# Reworking an Antibody Against a MarR-Family Transcriptional Regulator

Target, a MarR-family DNA-binding transcriptional regulator: MSQADACTPGTLGGQLRVSMNRVSRRLRAQRGEADLSEGQFAVLTAINRHGPMTPGVLAEHENIRPPSMTRTVNALVELGLVAKAGDATDKRLVVVELTDVGRNEIKVTKRRRDAWLTKKLGQLTPEERQTLADASELLTRIASQ

Starting antibody, heavy-chain (HC) and light-chain (LC) variable domains, each numbered sequentially: VH: QVQLVQSGAEVKKPGSSVKVSCKASGGDDDSFQISWVRQAPGQGLEWMGWIFTYDGATNYAQKFQGRVIITADESSNTAYMELNSLKSEDTAVYYCAKRVYFPSRTPGTSSTYGLDIWGQGTMVTVSS VL: DIVLTQTPLSLPVSLGDQASISCRSSQSPGSILGFPYLHWYLQKPGQSPKLLIYKASNRASGVPDRFSGSGSGTDFTLKISRVEAEDLGVYFCSQQDLGNRLTFGAGTKLELK

Every structure and every binding outcome described here was computed, not measured at the bench.

## HC Q33→H + HC Y101→R + HC S110→Y + LC G99→N

Four mutations were made together. HC Y101 packed against target R103, while HC S110 lay loosely near the same arginine. LC G99 only grazed target H61, and HC Q33 had no lasting contact. Together, these changes within the binding region were predicted to favor binding to the target, a plain gain, and the variant became the incumbent.

The pose shifted. LC N99 now hydrogen-bonded to H61, HC Y110 brushed P52 and L98 of the target, and HC H33 lightly touched R49. HC R101 lost its contact. Elsewhere, HC W50 packed on H50, HC I69 packed on S144, and HC S104 hydrogen-bonded to E97. Asparagine offers a polar side chain that glycine lacks, which probably helped, though the four mutations were not separated.

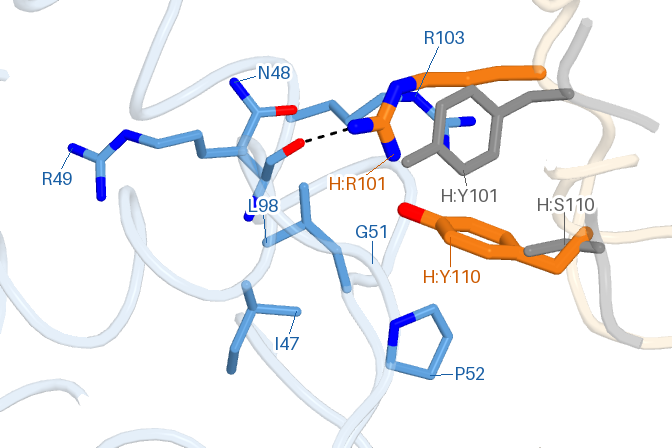
Close-up of HC Y101→R and HC S110→Y, with old side chains gray, new ones orange, and target residues I47, N48, R49, G51, P52, L98 and R103 blue. Each close-up shows one of several predicted models, with close polar atoms joined by dashes; the text follows the consensus of the predictions, so the two can differ.

## LC L33→E + LC G34→A

Both mutations fell in CDR-L1. In the incumbent, LC L33 had no lasting contact and LC G34 merely grazed target D87. My read on the pair: probably no real difference in predicted affinity, so the incumbent stood.

LC E33 came only lightly near target L93, and LC A34 touched nothing steadily. The likely reason is simple: neither position was carrying much of the interface.

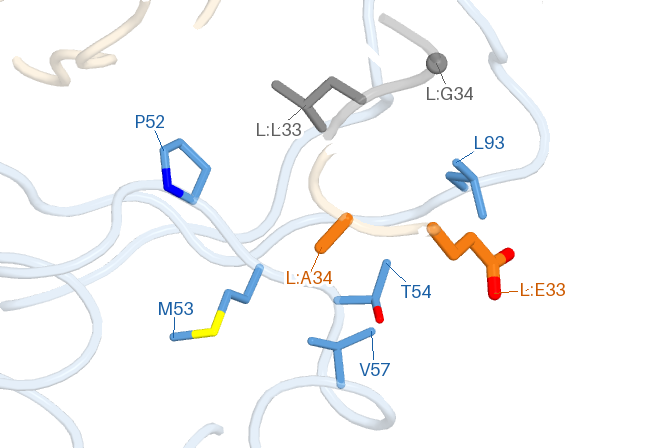
Close-up of LC L33→E and LC G34→A, the old binder laid onto the new pose, with target residues P52, M53, T54, V57 and L93.

## HC Y54→R + LC N100→D

HC Y54, in CDR-H2, packed on target I106 and K110. LC N100 sat at the edge of R49 and H50. Following these mutations, the binder was predicted to bind the target much less tightly, and the incumbent was kept.

The model gave no pose firm enough to read new contacts from. One plausible inference is charge: an arginine at HC 54 would sit near K110, another positive residue. LC N100→D changed at the same time, so the blame cannot be assigned.

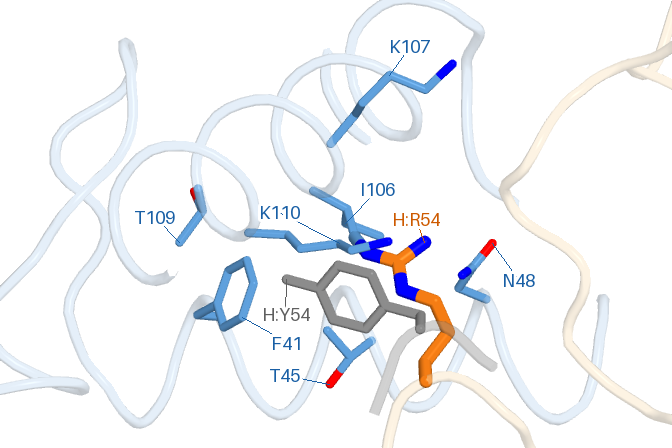
Close-up of HC Y54→R, with target residues F41, T45, N48, I106, K107, T109 and K110.

## HC R101→V + HC Y110→R + HC Y113→F + LC N99→P

HC R101 had no lasting contact. HC Y110 lightly touched target P52 and L98, HC Y113 packed on P52, and LC N99 hydrogen-bonded to H61. This set of changes in the binding region was predicted to disfavor binding to the target, plainly but not drastically. The incumbent remained in place.

HC F113 still packed, on both G51 and P52. HC R110 lost its contacts, HC V101 gained none, and LC P99 kept only a loose touch on H50 and H61. Proline's side chain cannot hydrogen-bond, so the loss at LC 99 may have contributed.

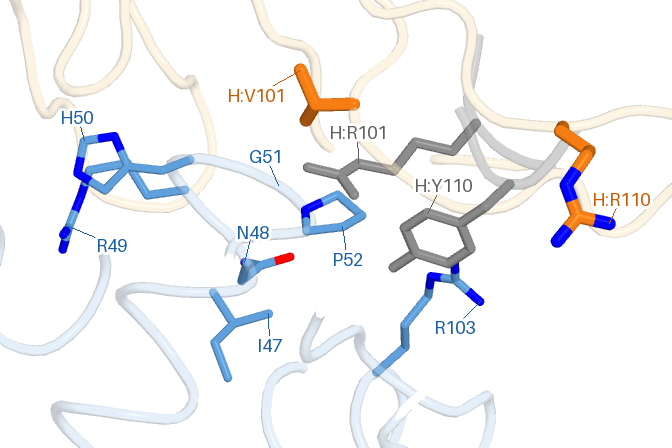
Close-up of HC Y110→R and HC R101→V, with target residues I47, N48, R49, H50, G51, P52 and R103.

## HC F52→L + HC Y113→P

Two aromatic residues were replaced. HC F52 packed on target N48 and R49, and HC Y113 on P52. Here's my read on the double mutation: probably a large loss in predicted affinity. The incumbent carried on.

No trustworthy pose emerged, so the new contacts are unknown. Both mutations removed an aromatic ring from the interface, which may explain the drop, but the variant cannot say which mattered more.

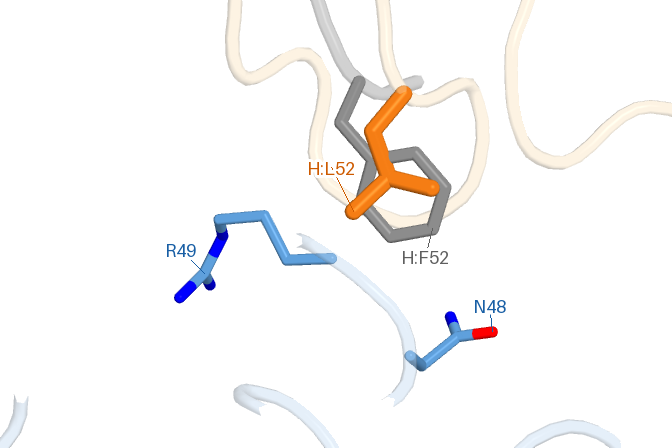
Close-up of HC F52→L, with target residues N48 and R49.

## HC Y54→R + LC G34→V

HC Y54→R returned with a different partner. As before, the tyrosine packed on target I106 and K110, while LC G34 only skimmed D87. Following these mutations, the binder was predicted to bind the target far less tightly, so the incumbent was unchanged.

Again, the pose was too uncertain to read. HC Y54→R was common to two heavily penalized variants, which strengthens the suspicion that positive charge is unwelcome beside K110. It was still never tested alone.

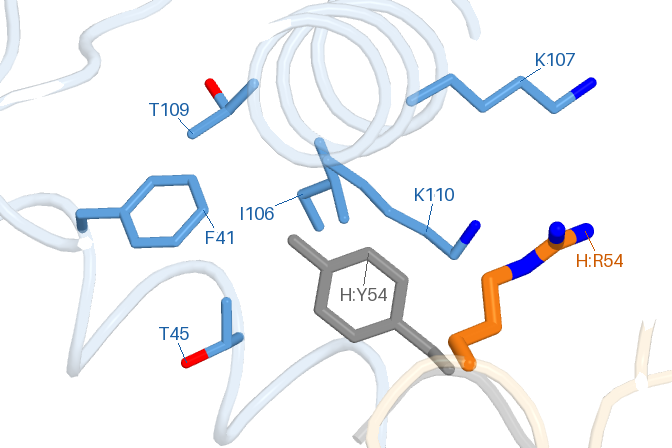
Close-up of HC Y54→R, with target residues F41, T45, I106, K107, T109 and K110.

## HC Y54→D + HC Y110→G + LC Y37→I + LC N100→V

This variant put an acid at HC 54, where the tyrosine packed on target I106 and K110. HC Y110 lightly touched P52 and L98, LC N100 skirted R49 and H50, and LC Y37 made no lasting contact. The combination was predicted to disfavor binding to the target, a plain loss, and it was not carried forward.

HC D54 did form a salt bridge with K110, and its backbone hydrogen-bonded there too. LC V100 packed on H50, but HC G110 touched nothing. The pose moved, and HC W50 and HC S104 lost their contacts with H50 and E97. Aspartate suits lysine's charge but cannot replace the tyrosine's broad packing, a likely part of the cost.

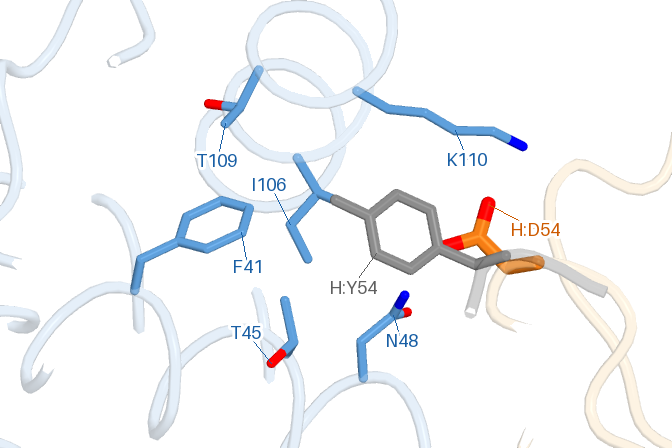
Close-up of HC Y54→D, with target residues F41, T45, N48, I106, T109 and K110.

## HC F52→W + HC Y54→F + HC Y110→F + HC Y113→W

Here four aromatic residues were exchanged for other aromatics. The originals packed on target N48 and R49 (HC F52), I106 and K110 (HC Y54), and P52 (HC Y113), with HC Y110 lightly touching P52 and L98. My read on the set: probably no real difference in predicted affinity. The incumbent stayed.

All four new side chains packed well. HC F110 reached P52, G86, D87, L93 and V95, and HC W52 added T45. However, the shifted pose lost HC W50's packing on H50, HC S104's bond to E97 and LC L98's packing on V57. Gains and losses may have offset each other.

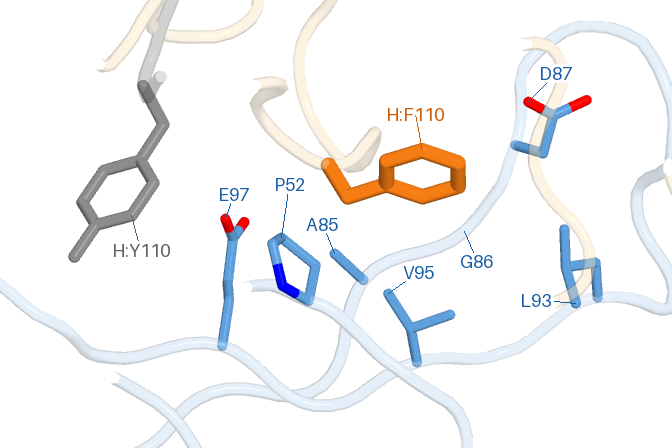
Close-up of HC Y110→F, the old binder laid onto the new pose, with target residues P52, A85, G86, D87, L93, V95 and E97.

## HC Y54→I + HC Y113→F + LC L33→S + LC N99→S

HC Y54 packed on target I106 and K110, HC Y113 packed on P52, and LC N99 hydrogen-bonded to H61. LC L33 had no lasting contact. Following these mutations, the binder was predicted to bind the target far less tightly, and the incumbent held.

HC I54 kept the packing on I106 and K110, so that contact alone does not explain the result. HC F113 lost its hold, LC S99 only brushed H61, and LC L98 no longer packed on V57. LC S33 lightly touched D87. The shorter serine at LC 99 may have reached H61 less well.

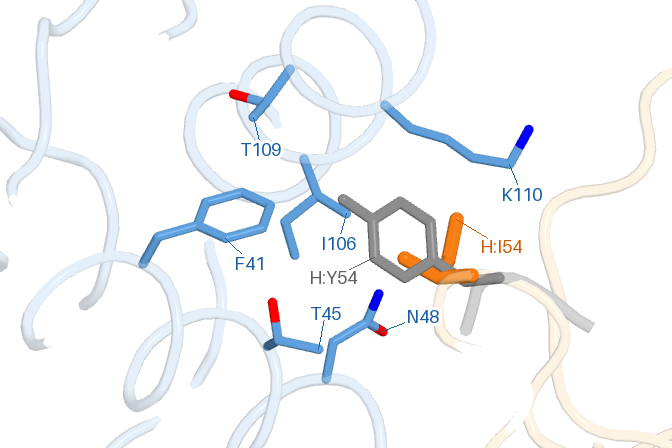
Close-up of HC Y54→I, with target residues F41, T45, N48, I106, T109 and K110.

## HC Y54→P + LC N99→D

HC Y54 again started out packed on target I106 and K110, and LC N99 hydrogen-bonded to H61. The pair was predicted to have a neutral influence on binding to the target, and the incumbent was retained.

HC P54 only grazed K110, yet LC D99 preserved the hydrogen bond to H61. New packing also appeared from HC T109 onto target L98 and from LC F35 onto V95, which may have compensated for the lost tyrosine.

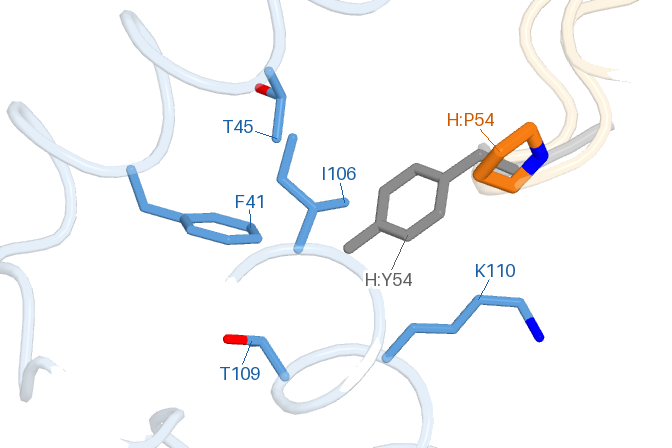
Close-up of HC Y54→P, with target residues F41, T45, I106, T109 and K110.

## HC T53→S + LC L98→Y

HC T53 had no lasting contact, while LC L98 packed on target V57. Here's my read on the two mutations: probably a plain gain in predicted affinity. The variant became the new incumbent.

LC Y98 still packed on V57, and its backbone hydrogen-bonded to H61. HC S53 touched nothing. Elsewhere, HC D29 formed a salt bridge with R103, and HC Y54 hydrogen-bonded to the backbone of I106. Tyrosine's larger aromatic surface probably suits V57, although HC T53→S came along with it.

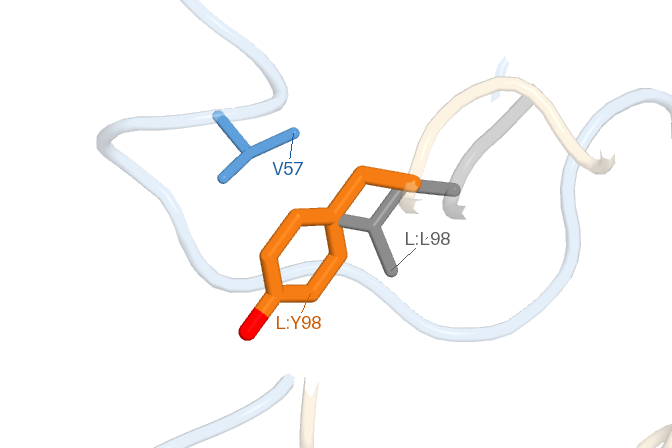
Close-up of LC L98→Y, with target residue V57.

## HC D55→S + HC R101→K

HC D55 held a salt bridge with target R49. HC R101 packed on R103 despite their like charges. Following these mutations, the binder was predicted to bind the target much less tightly, and the incumbent was kept.

No reliable pose was available. Serine carries no charge to pair with R49, whereas lysine keeps the charge of the arginine it replaced. That makes HC D55→S the likelier culprit, not a proven one.

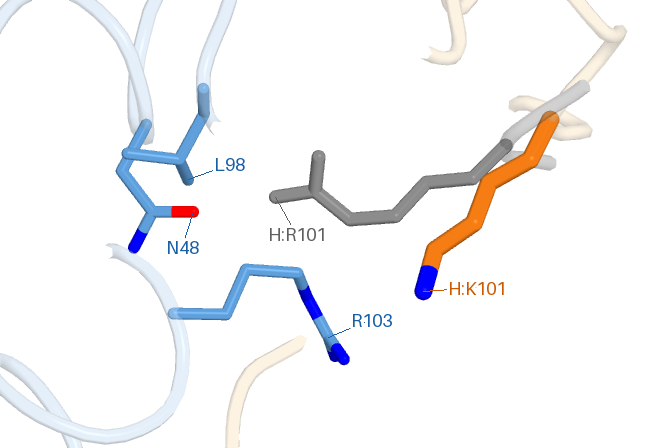
Close-up of HC R101→K, the variant laid onto the earlier design's pose, with target residues N48, L98 and R103.

## HC D29→Q + HC S104→H

HC D29 formed a salt bridge with target R103, and HC S104 hydrogen-bonded to E97. Changing both within the binding region was predicted to disfavor binding to the target, a plain loss, so the incumbent stood.

Neither new side chain found a steady contact. HC D30 gained a salt bridge with K107 and HC Y110 packed on P52, but HC G108 and HC T109 lost contacts with D100, E97 and T99. Glutamine is uncharged and cannot form the salt bridge to R103, one probable cost.

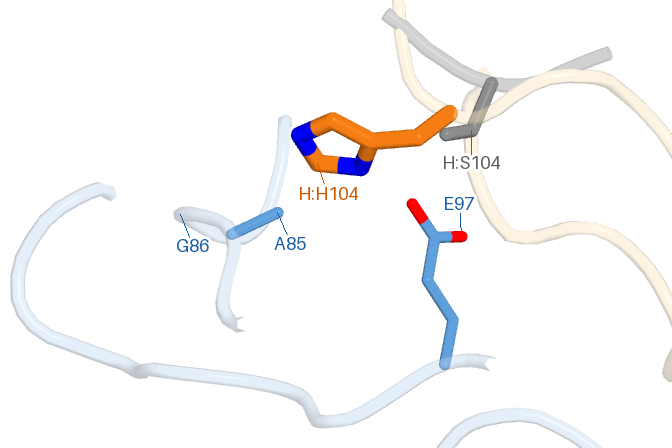
Close-up of HC S104→H, with target residues A85, G86 and E97.

## HC S31→A + HC Y110→R

HC S31 barely reached target K110. HC Y110 did more, packing on and hydrogen-bonding to D100 and pairing backbone to backbone with L98. My read on this double mutation: probably a large loss in predicted affinity. It was set aside.

Neither HC A31 nor HC R110 made a steady contact. The pose shifted, and new contacts from HC Y60 and HC Q65 to S144 did not rescue it. Losing the aromatic ring at HC 110 is the likeliest reason.

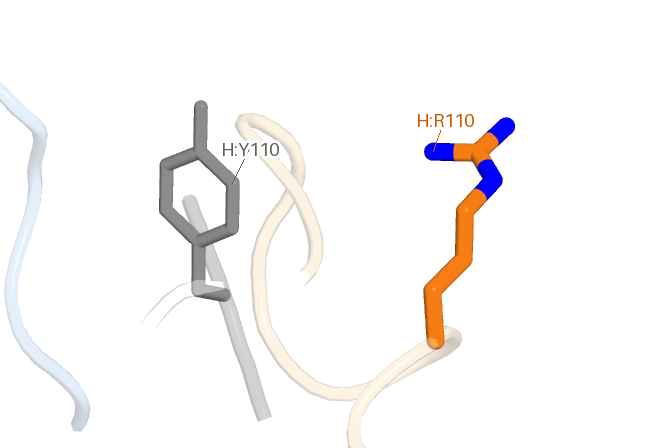
Close-up of HC Y110→R, the old binder laid onto the new pose, with no target residue close enough to be drawn.

## HC G114→A + LC G34→A

Neither glycine had a steady target contact. Following these mutations, the binder was predicted to bind the target more tightly, by a plain margin, and the variant replaced the incumbent.

The alanines touched nothing steadily either. The pose shifted: HC A57 packed on R49, while HC G108 and HC T109 engaged G86. Contacts from HC D29 to R103 and HC S104 to E97 disappeared. These contacts do not clearly explain the gain.

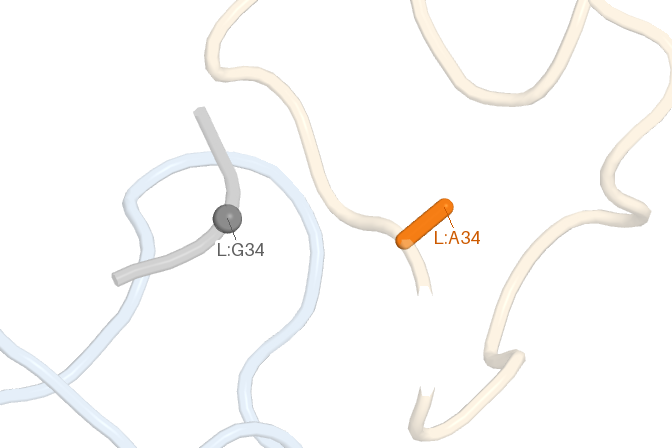
Close-up of LC G34→A, the old binder laid onto the new pose, with no target residue close enough to be drawn.

## The Best Design

That last variant was the best overall, predicted to bind far more tightly than the starting antibody. It combined HC Q33→H, T53→S, Y101→R, S110→Y and G114→A with LC G34→A, L98→Y and G99→N.

Best design, heavy and light chains: VH: QVQLVQSGAEVKKPGSSVKVSCKASGGDDDSFHISWVRQAPGQGLEWMGWIFSYDGATNYAQKFQGRVIITADESSNTAYMELNSLKSEDTAVYYCAKRVRFPSRTPGTYSTYALDIWGQGTMVTVSS VL: DIVLTQTPLSLPVSLGDQASISCRSSQSPGSILAFPYLHWYLQKPGQSPKLLIYKASNRASGVPDRFSGSGSGTDFTLKISRVEAEDLGVYFCSQQDYNNRLTFGAGTKLELK

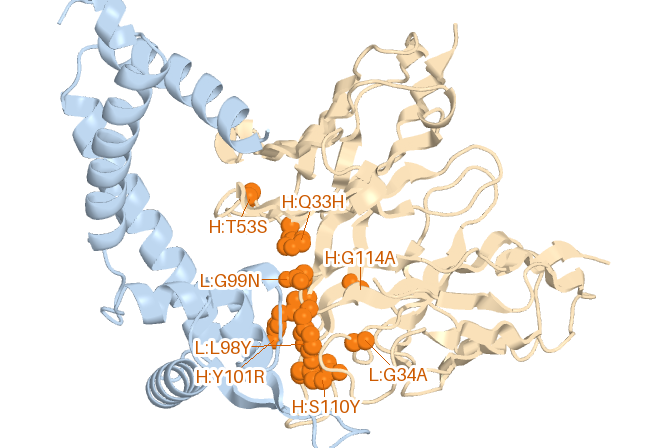
The whole final complex, target pale blue and binder pale orange, with side chains that differ from the start shown as orange spheres.

## What This Target Wants from a Binder

The predictions favored aromatic residues at several heavy-chain positions. HC 52 packed on target N48 and R49, and phenylalanine or tryptophan served there. HC 110 did well with tyrosine or phenylalanine near P52, G86 and D87, whereas variants with arginine or glycine fell behind. At HC 113, tyrosine and tryptophan appeared in the stronger designs. Phenylalanine appeared only in weaker ones, always with other mutations.

HC 54 was more permissive. Tyrosine and phenylalanine packed well near I106 and K110, and proline was tolerated alongside LC N99→D. Arginine is best avoided, since both variants carrying it fell sharply.

The target's basic residues called for acids: HC D55 paired with R49, HC E74 with K110, and HC D30 with R111 in the best design. Only HC D55 was mutated, and not alone.

On the light chain, LC 99 favored asparagine or aspartate, which could hydrogen-bond to H61. Proline and serine lost that bond in weaker variants. LC 98 favored tyrosine against V57. Small alanine substitutions at HC 114 and LC 34 were compatible with improvement, a reminder that some predicted gains arise without any new contact at the mutated position.